# Side-chain substitutions in a minibinder against toxin ParE1/3/4

The target is toxin ParE1/3/4: MVQIKWAKRALHDLHEIYEFIATDSPRYAQIQVERIQESVLNLAKFPSLGRQVPEFPHLPYREVLVGNYRVLYRVEEKAGRILVMSVVHGRRLLKEPPNYG

The starting minibinder is: MIEKLQKVLKKLMKKLKSKFPKKEKFYKYMHVAIIFTLYVQNAIVDEDYDPEEIEDIKSSWKDFFSNLPEEMKELFKELHEVIIELLEEKLKQ

Computed backbone of the complex, before any changes:
Amino acid sequence: MVQIKWAKRALHDLHEIYEFIATDSPRYAQIQVERIQESVLNLAKFPSLGRQVPEFPHLPYREVLVGNYRVLYRVEEKAGRILVMSVVHGRRLLKEPPNYG
Amino acid sequence: MIEKLQKVLKKLMKKLKSKFPKKEKFYKYMHVAIIFTLYVQNAIVDEDYDPEEIEDIKSSWKDFFSNLPEEMKELFKELHEVIIELLEEKLKQ
């Protein structure tokens, strides 16, 4: 099982997702945040589970879908961890590679 | 230690949902606990950490914990102890 690091961008994304949904339903917001967190914990067991990010096919970025959200990550093999880089709504096209670190 | 943090967080989330299933304001406290736990996890796995940032995380967590409703403080006590232990151990490095 590899270690998990969340980029500051990804933590901000997760909080923004919560606040957006919680306007209508704090309960549903919590369910979505927990689903995203649990999916990331599962990636620590199976780091290659995600598919290639279509916007950047030549970069070592992967994604998993959690409901309507894309969890973008990369495997940092030398550090023995995954880096969760961003969490974005599934219809949002990325203009640039996620900033990580 | 990260495994202990995750286990304690999961146990807390289960207890809160069981005890307060209809109190919407308590979901905000659950969310904040998740976010703090992720900040703590980052601090522990990061070999190139900033001690000032770790002190800020610790201070902010203590403030959050101290402002919890009394009925929630006992439930959060174990998570609180683990978070403080982990952050203080990291600062000794």
């Amino acid at each position: 099982m590899v270690q998990i690091k969340w980029a500051k961008r990804a933590l901000h994304d997760l909080h923004e997702i919560y606040e957006f949904i919680a306007t209508d339903s704090p309960r549903y917001a919590q369910i979505q945040v927990e689903r995203i967190q649990e999916s990331v914990l599962n990636l620590a067991k199976f780091p290659s589970l995600g598919r290639q990010v279509p916007e950047f096919p030549h970069l070592p970025y992967r994604e998993v879908l959690v409901g309507n959200y894309r969890v973008l990550y990369r495997v940092e093999e030398k550090a023995g961890r995954i880096l969760v880089m961003s969490v974005v709504h599934g219809r949002r096209l990325l203009k640039e590679p996620p900033n990580y670190g | 230690m990260i495994e202990k943090l995750q286990k304690v967080l999961k146990k807390l989330m289960k207890k809160l949902k069981s005890k307060f299933p209809k109190k919407e304001k308590f979901y905000k406290y659950m969310h904040v606990a998740i976010i703090f736990t992720l900040y703590v996890q980052n601090a522990i796995v990061d070999e190139d950490y900033d001690p000032e940032e770790i002190e800020d995380i610790k201070s902010s967590w203590k403030d959050f914990f101290s402002n919890l409703p009394e009925e929630m403080k006992e439930l959060f006590k174990e998570l609180h102890e683990v978070i403080i232990e982990l952050l203080e151990e990291k600062l000794k490095q």

All structures and effects described here come from computation, and none has been measured in the laboratory.

## The central helix and its neighbor

The first design gives the binder isoleucine in place of Met13 and phenylalanine in place of His31. Met13, on helix 1, only grazes target Gln30 and Glu34. His31, on helix 2, lies against target His15, Tyr18 and Val33, with a hydrogen bond to His15 and a backbone hydrogen bond to Gln30. Predicted binding is stronger. Ile13 remains marginal, while Phe31 keeps everything except the His15 hydrogen bond, which suggests that a nonpolar ring suits this site. Either substitution could be responsible, and both pass into the parent sequence, on which further designs are built.

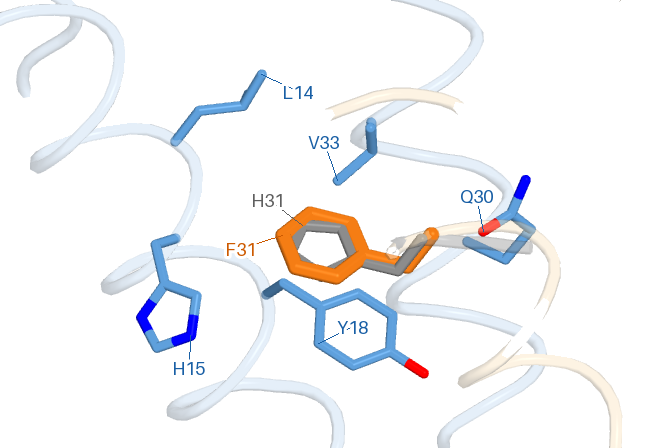
Phenylalanine (orange) in place of binder His31 (gray), with target Leu14, His15, Tyr18, Gln30 and Val33 in blue. Only one of the repeated predictions is pictured each time, with dashes for its possible hydrogen bonds; the text counts only contacts that most of the models share.

Next, glutamine stands in place of both Met30, which rests on target Gln30, and Phe31, which meets target His15, Tyr18 and Val33. This design is a much poorer predicted binder and cannot be placed reliably on the target. Two polar amides probably substitute badly for a hydrophobic patch.

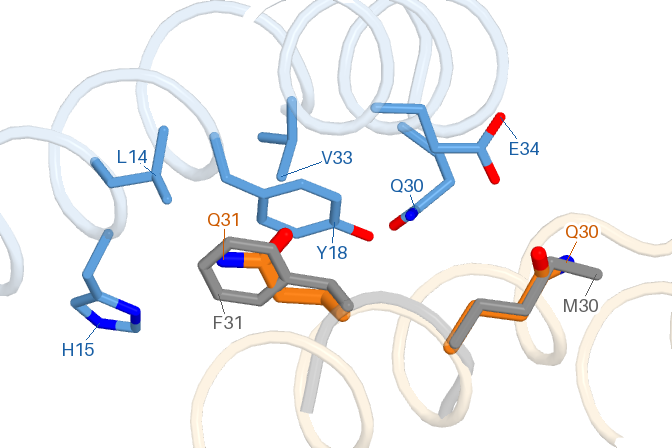
Glutamines in place of binder Met30 and Phe31, near target His15, Tyr18, Gln30 and Val33.

Farther along helix 2, Ile34 contacts target Val33, and Leu38 contacts target Trp6 and Leu11. With valine in place of Ile34 and arginine in place of Leu38, predicted binding is much weaker. The shorter valine scarcely reaches the target. Arg38 keeps leucine's partners and hydrogen-bonds to target Gln37, but binder Gln41 loses its bond to the backbone of target Ile4. Looser packing and a charge beside nonpolar groups are both plausible causes.

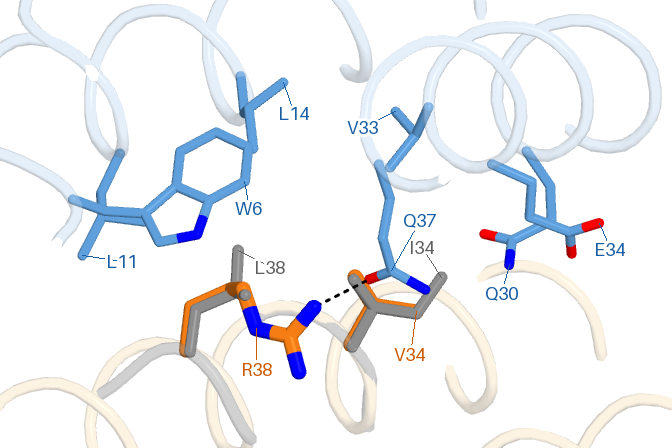
Valine in place of binder Ile34 and arginine in place of Leu38, near target Trp6, Leu11, Val33 and Gln37.

On helix 1, glutamine goes in place of Ile13, which brushes target Gln30 and Glu34, and tyrosine in place of Lys17, which forms a salt bridge with that glutamate. The result is a poorer predicted binder. Both new side chains lie against target Glu34; Tyr17 hydrogen-bonds to it, and Gln13 to target Gln37. These reasonable-looking contacts do not explain the decline.

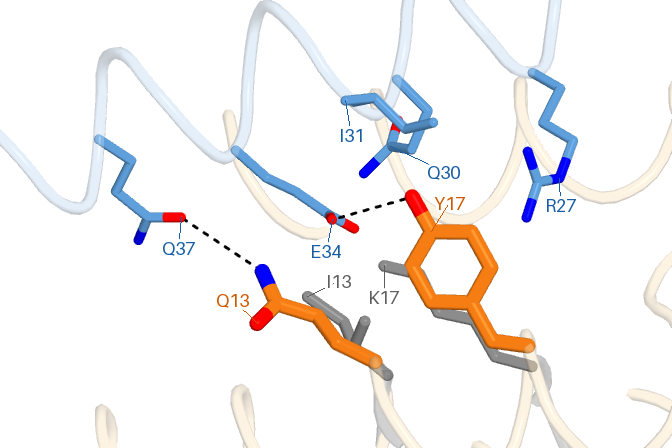
Glutamine in place of binder Ile13 and tyrosine in place of Lys17, near target Gln30, Glu34 and Gln37.

Another design has leucine in place of Met30, the partner of target Gln30, and isoleucine in place of Gln41, which hydrogen-bonds to the backbone of target Ile4. Predicted binding weakens. Leu30 preserves the methionine's contact, but Ile41 hardly meets the target. Its hydrocarbon side chain cannot bond to the target's strand, which may account for part of the loss.

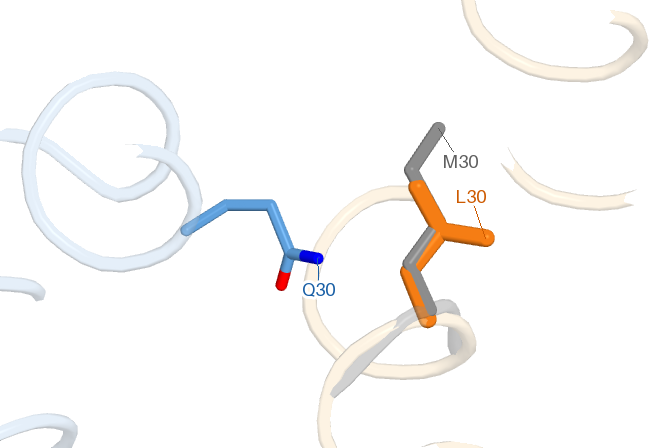
Leucine in place of binder Met30, beside target Gln30.

## Around target Tyr18, Gln30 and Glu34

Arginine in place of the lightly engaged Ile13 is combined with isoleucine in place of Phe31, the ring against target His15, Tyr18 and Val33. Predicted binding is far weaker. Arg13 forms salt bridges with target Glu34 and Glu38, although binder Lys10 loses its own bridge to the latter. Ile31 no longer reaches target His15, and binder Lys28 loses its backbone hydrogen bond to target Tyr18. A branched side chain may fill the ring's site poorly, and the new ion pairs do not rescue the design.

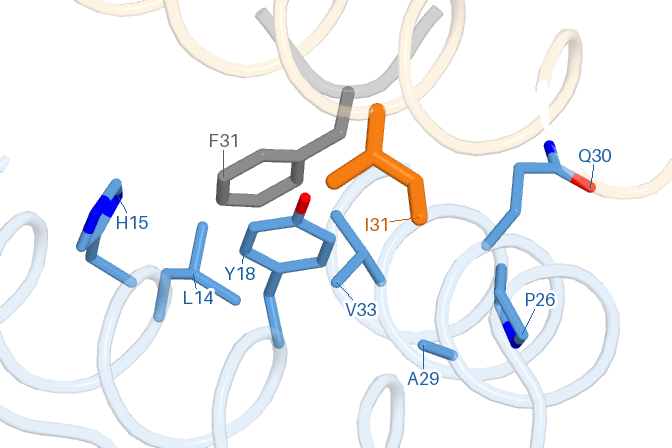
Isoleucine in place of binder Phe31, among target His15, Tyr18, Ala29, Gln30 and Val33.

Binder Tyr27 covers target Pro26, Arg27 and Gln30, while Lys28 touches target Tyr18, makes a backbone hydrogen bond with it and pairs with target Glu19. Arginine in place of Tyr27 and alanine in place of Lys28 give a much poorer predicted binder. No dependable bound arrangement emerges, perhaps because an aromatic surface and a salt bridge are removed together.

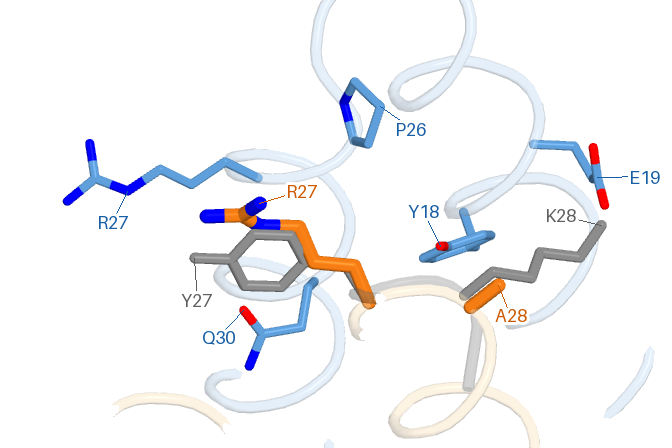
Arginine in place of binder Tyr27 and alanine in place of Lys28, near target Tyr18, Glu19, Pro26 and Arg27.

The next design puts valine in place of Phe31, beside target Tyr18, and glutamine in place of Asn42, which touches target Trp6 and hydrogen-bonds to its backbone. Predicted binding is much weaker, and the binder's position is uncertain. Valine is probably too small to replace the ring, and glutamine's extra methylene could misalign the amide.

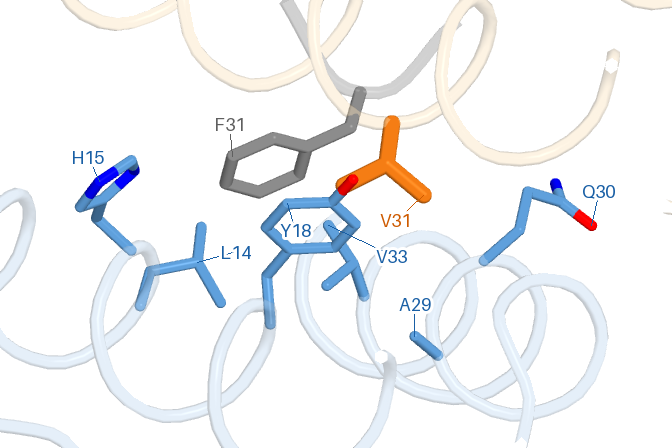
Valine in place of binder Phe31, near target Leu14, His15, Tyr18 and Val33.

Tryptophan is then tried in place of both Tyr27, over target Pro26, Arg27 and Gln30, and Phe31, against target His15, Tyr18 and Val33. The pair makes a poorer predicted binder. Trp31 retains the ring's partners and adds target Leu14, but Trp27 gives up target Pro26. Binder Ile34 also leaves target Val33, and the backbone bond from binder Lys28 disappears, so the larger rings may displace their neighbors.

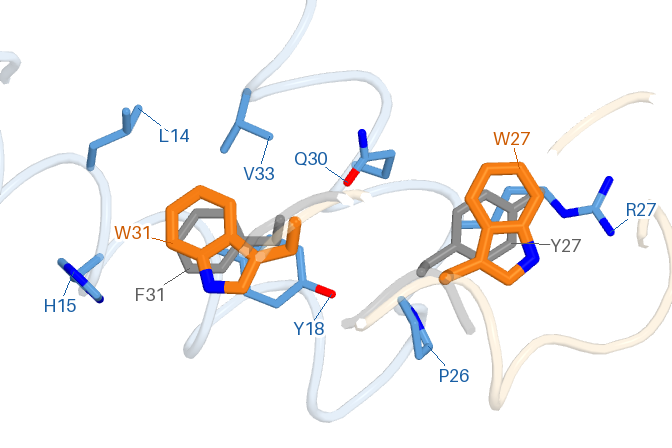
Tryptophans in place of binder Tyr27 and Phe31, near target Leu14, Tyr18, Pro26 and Gln30.

Back on helix 1, asparagine goes in place of Gln6, which leans on target Leu41, and tyrosine in place of Lys17, the salt-bridge partner of target Glu34. Predicted binding is stronger, and both substitutions join the parent sequence. Asn6 makes only glancing contact, Tyr17 lies along target Glu34 and hydrogen-bonds to it, and binder Phe31 now reaches target Leu14. The same Tyr17 and Phe31 contacts appear in the poorer design containing Gln13, so the accompanying substitution seems to matter, and tyrosine alone cannot take the credit.

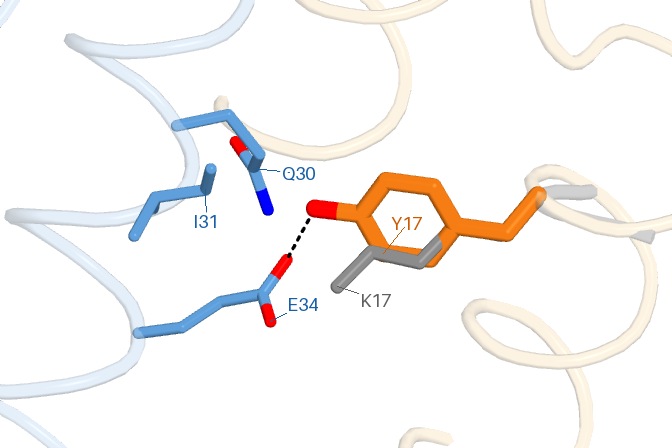
Tyrosine in place of binder Lys17, near target Gln30, Ile31 and Glu34.

## The hydrophobic face of helix 2

The new parent sequence receives leucine in place of Met30, next to target Gln30, and isoleucine in place of Phe31, which spans target Leu14, His15, Tyr18 and Val33. This is a far poorer predicted binder, with no trustworthy model of the complex. Each substitution has already appeared in a weaker design; loss of the flat ring is a likely cause, though it is not isolated.

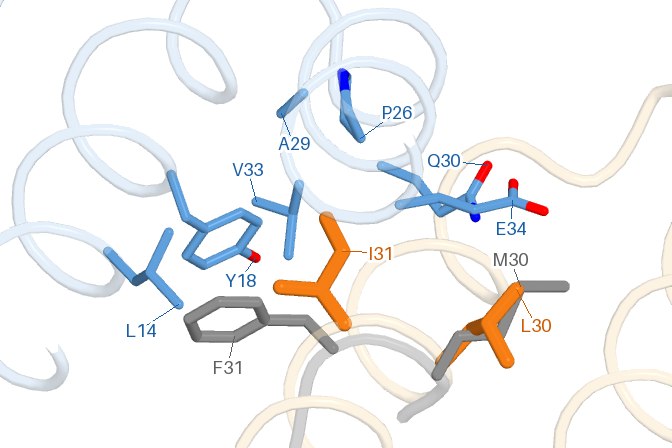
Leucine in place of binder Met30 and isoleucine in place of Phe31, near target Leu14, Tyr18, Gln30 and Val33.

Isoleucine in place of Lys28 alters a contact with target Tyr18, and tyrosine in place of Leu38 alters those with target Trp6 and Leu11. Together they make predicted binding much weaker, leaving the binding geometry unresolved. Tyrosine may be too bulky for leucine's site, and isoleucine lacks lysine's reach and charge.

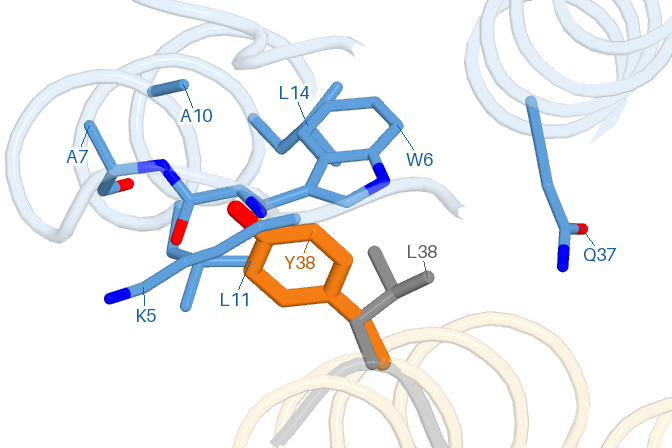
Tyrosine in place of binder Leu38, superimposed on the parent's pose near target Trp6, Leu11 and Leu14.

Threonine in place of Met30, against target Gln30, accompanies tyrosine in place of Phe31, against target Leu14, His15, Tyr18 and Val33. Again predicted binding is far weaker. Thr30 keeps its partner. Tyr31 hydrogen-bonds to target His15 but loses target Leu14, and binder Lys28 comes away from target Tyr18. The hydroxyl may shift the ring unfavorably, although threonine, a poor helix former, could also contribute.

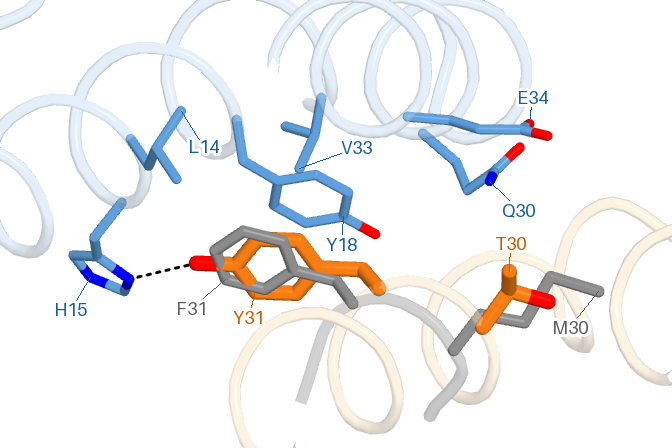
Threonine in place of binder Met30 and tyrosine in place of Phe31, near target Leu14, His15, Tyr18 and Gln30.

## Around target Lys5 and Leu11

Binder Leu38 sits against target Trp6 and Leu11, and Asp46, in a loop, forms a salt bridge with target Lys5. Glutamate in place of Leu38 and glutamine in place of Asp46 yield a much poorer predicted binder. The model settles on no clear placement. Burying a carboxylate among nonpolar groups is probably costly, and neutral glutamine cannot maintain the ion pair.

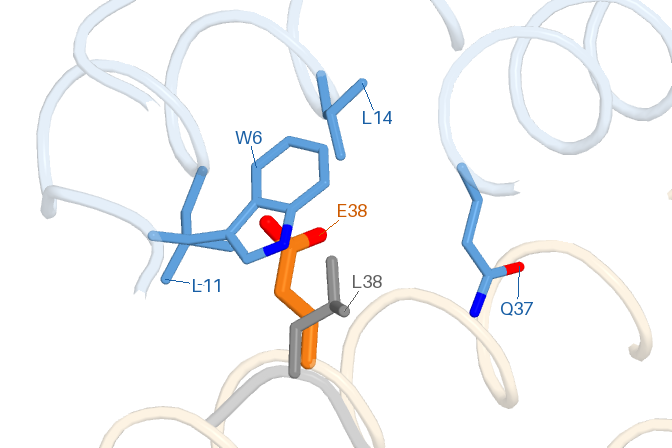
Glutamate in place of binder Leu38, overlaid on the parent's pose near target Trp6, Leu11 and Gln37.

The following design has glutamate in place of Tyr39, which touches target Leu11, and aspartate in place of Glu53, a helix 3 residue with no consistent target contact in the parent. Predicted binding is essentially unchanged, and the parent sequence is retained. Neither new residue holds a contact with the target, suggesting that the ring at position 39 is dispensable.

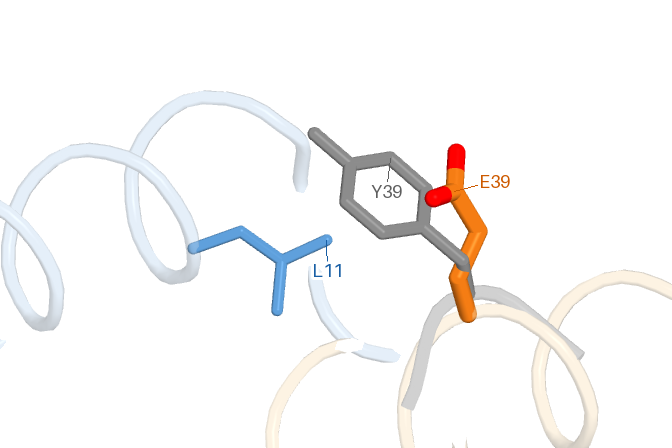
Glutamate in place of binder Tyr39, near target Leu11.

Glutamine in place of Tyr39, beside target Leu11, is paired with alanine in place of Ile54, which makes no lasting target contact. This design is a better predicted binder and becomes the parent sequence. Gln39 only skims target Leu11 and Ala54 stays out of contact, but binder Glu53 regains a salt bridge to target Lys8 seen in the starting design. A small adjustment of helix 3 might explain the gain, with either substitution responsible.

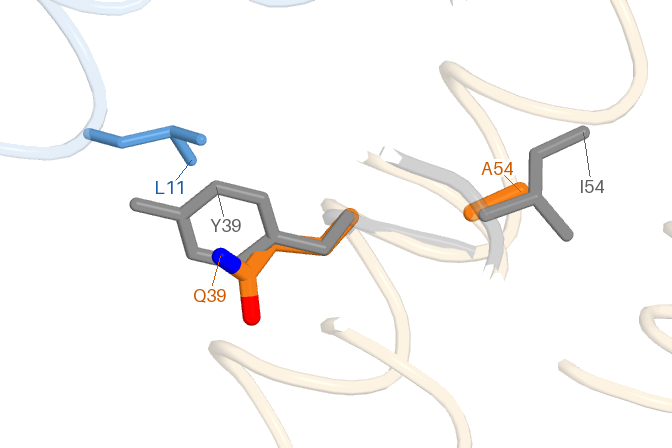
Glutamine in place of binder Tyr39 and alanine in place of Ile54, shown with target Leu11.

## Along helix 2 and its loop

Binder Met30 rests on target Gln30, and Asp46 pairs with target Lys5. With arginine in place of Met30 and glutamate in place of Asp46, predicted binding is much weaker. Both contacts survive, yet binder Lys28 loses its packing against target Tyr18 and its salt bridge to target Glu19. Arginine may unsettle this end of the helix, though the longer acid cannot be excluded.

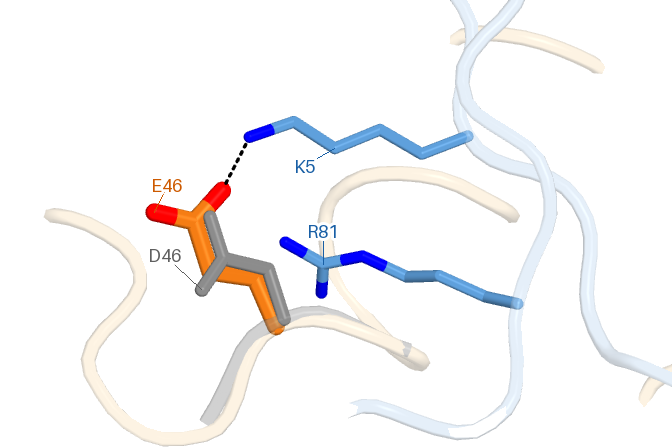
Glutamate in place of binder Asp46, near target Lys5 and Arg81.

Phenylalanine in place of Ile34, which meets target Val33, comes with lysine in place of Glu85, a helix 4 residue without a stable target partner. The design is a poorer predicted binder. Phe34 touches target Val33 and Gln37, but binder Phe31 loses target Leu14 and its backbone bond to target Gln30, from which binder Tyr27 also withdraws. The added bulk appears to disturb the neighboring rings.

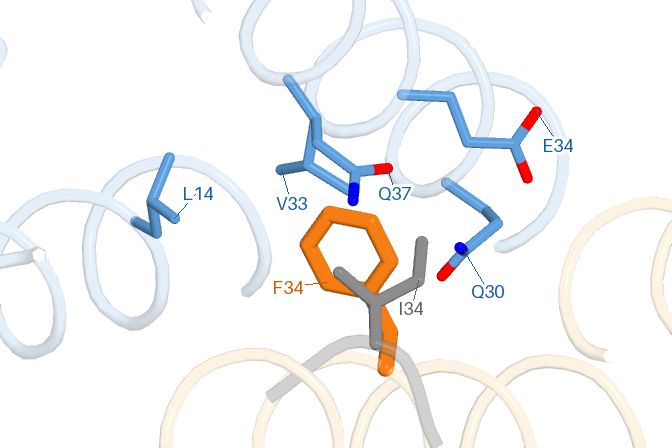
Phenylalanine in place of binder Ile34, near target Leu14, Gln30, Val33 and Gln37.

## The interface as a whole

The best design carries Asn6, Ile13, Tyr17, Phe31, Gln39 and Ala54. Its predicted binding is far stronger than that of the starting minibinder, and its interface is modelled with confidence.

Its sequence is: MIEKLNKVLKKLIKKLYSKFPKKEKFYKYMFVAIIFTLQVQNAIVDEDYDPEEAEDIKSSWKDFFSNLPEEMKELFKELHEVIIELLEEKLKQ

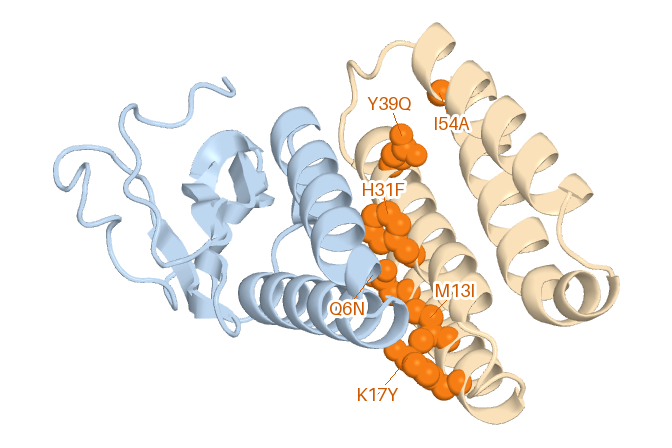
The final complex, with the target pale blue, the binder pale orange and the side chains that differ from the start as orange spheres.

Because substitutions come in pairs, preferences at single positions remain inferences. The predictions favor a closely fitted nonpolar face on binder helix 2: phenylalanine at 31 against target Leu14, His15, Tyr18 and Val33, supported by tyrosine at 27, methionine at 30, isoleucine at 34 and leucine at 38. Around this face they favor Gln41 and Asn42, whose amides bond to the backbone of target Ile4 and Trp6, and Lys28, Asp46 and Glu53, whose charges complement target Glu19, Lys5 and Lys8. Binder Tyr17 suits target Glu34 when accompanied by Asn6, and position 39 accepts a polar side chain.

The predictions disfavor charged or bulky residues at binder position 38, smaller or larger ones at 34, and the tested replacements for Tyr27, Met30 and Phe31, even similar rings. They favor preserving this central packing over adding hydrogen bonds or salt bridges at its expense.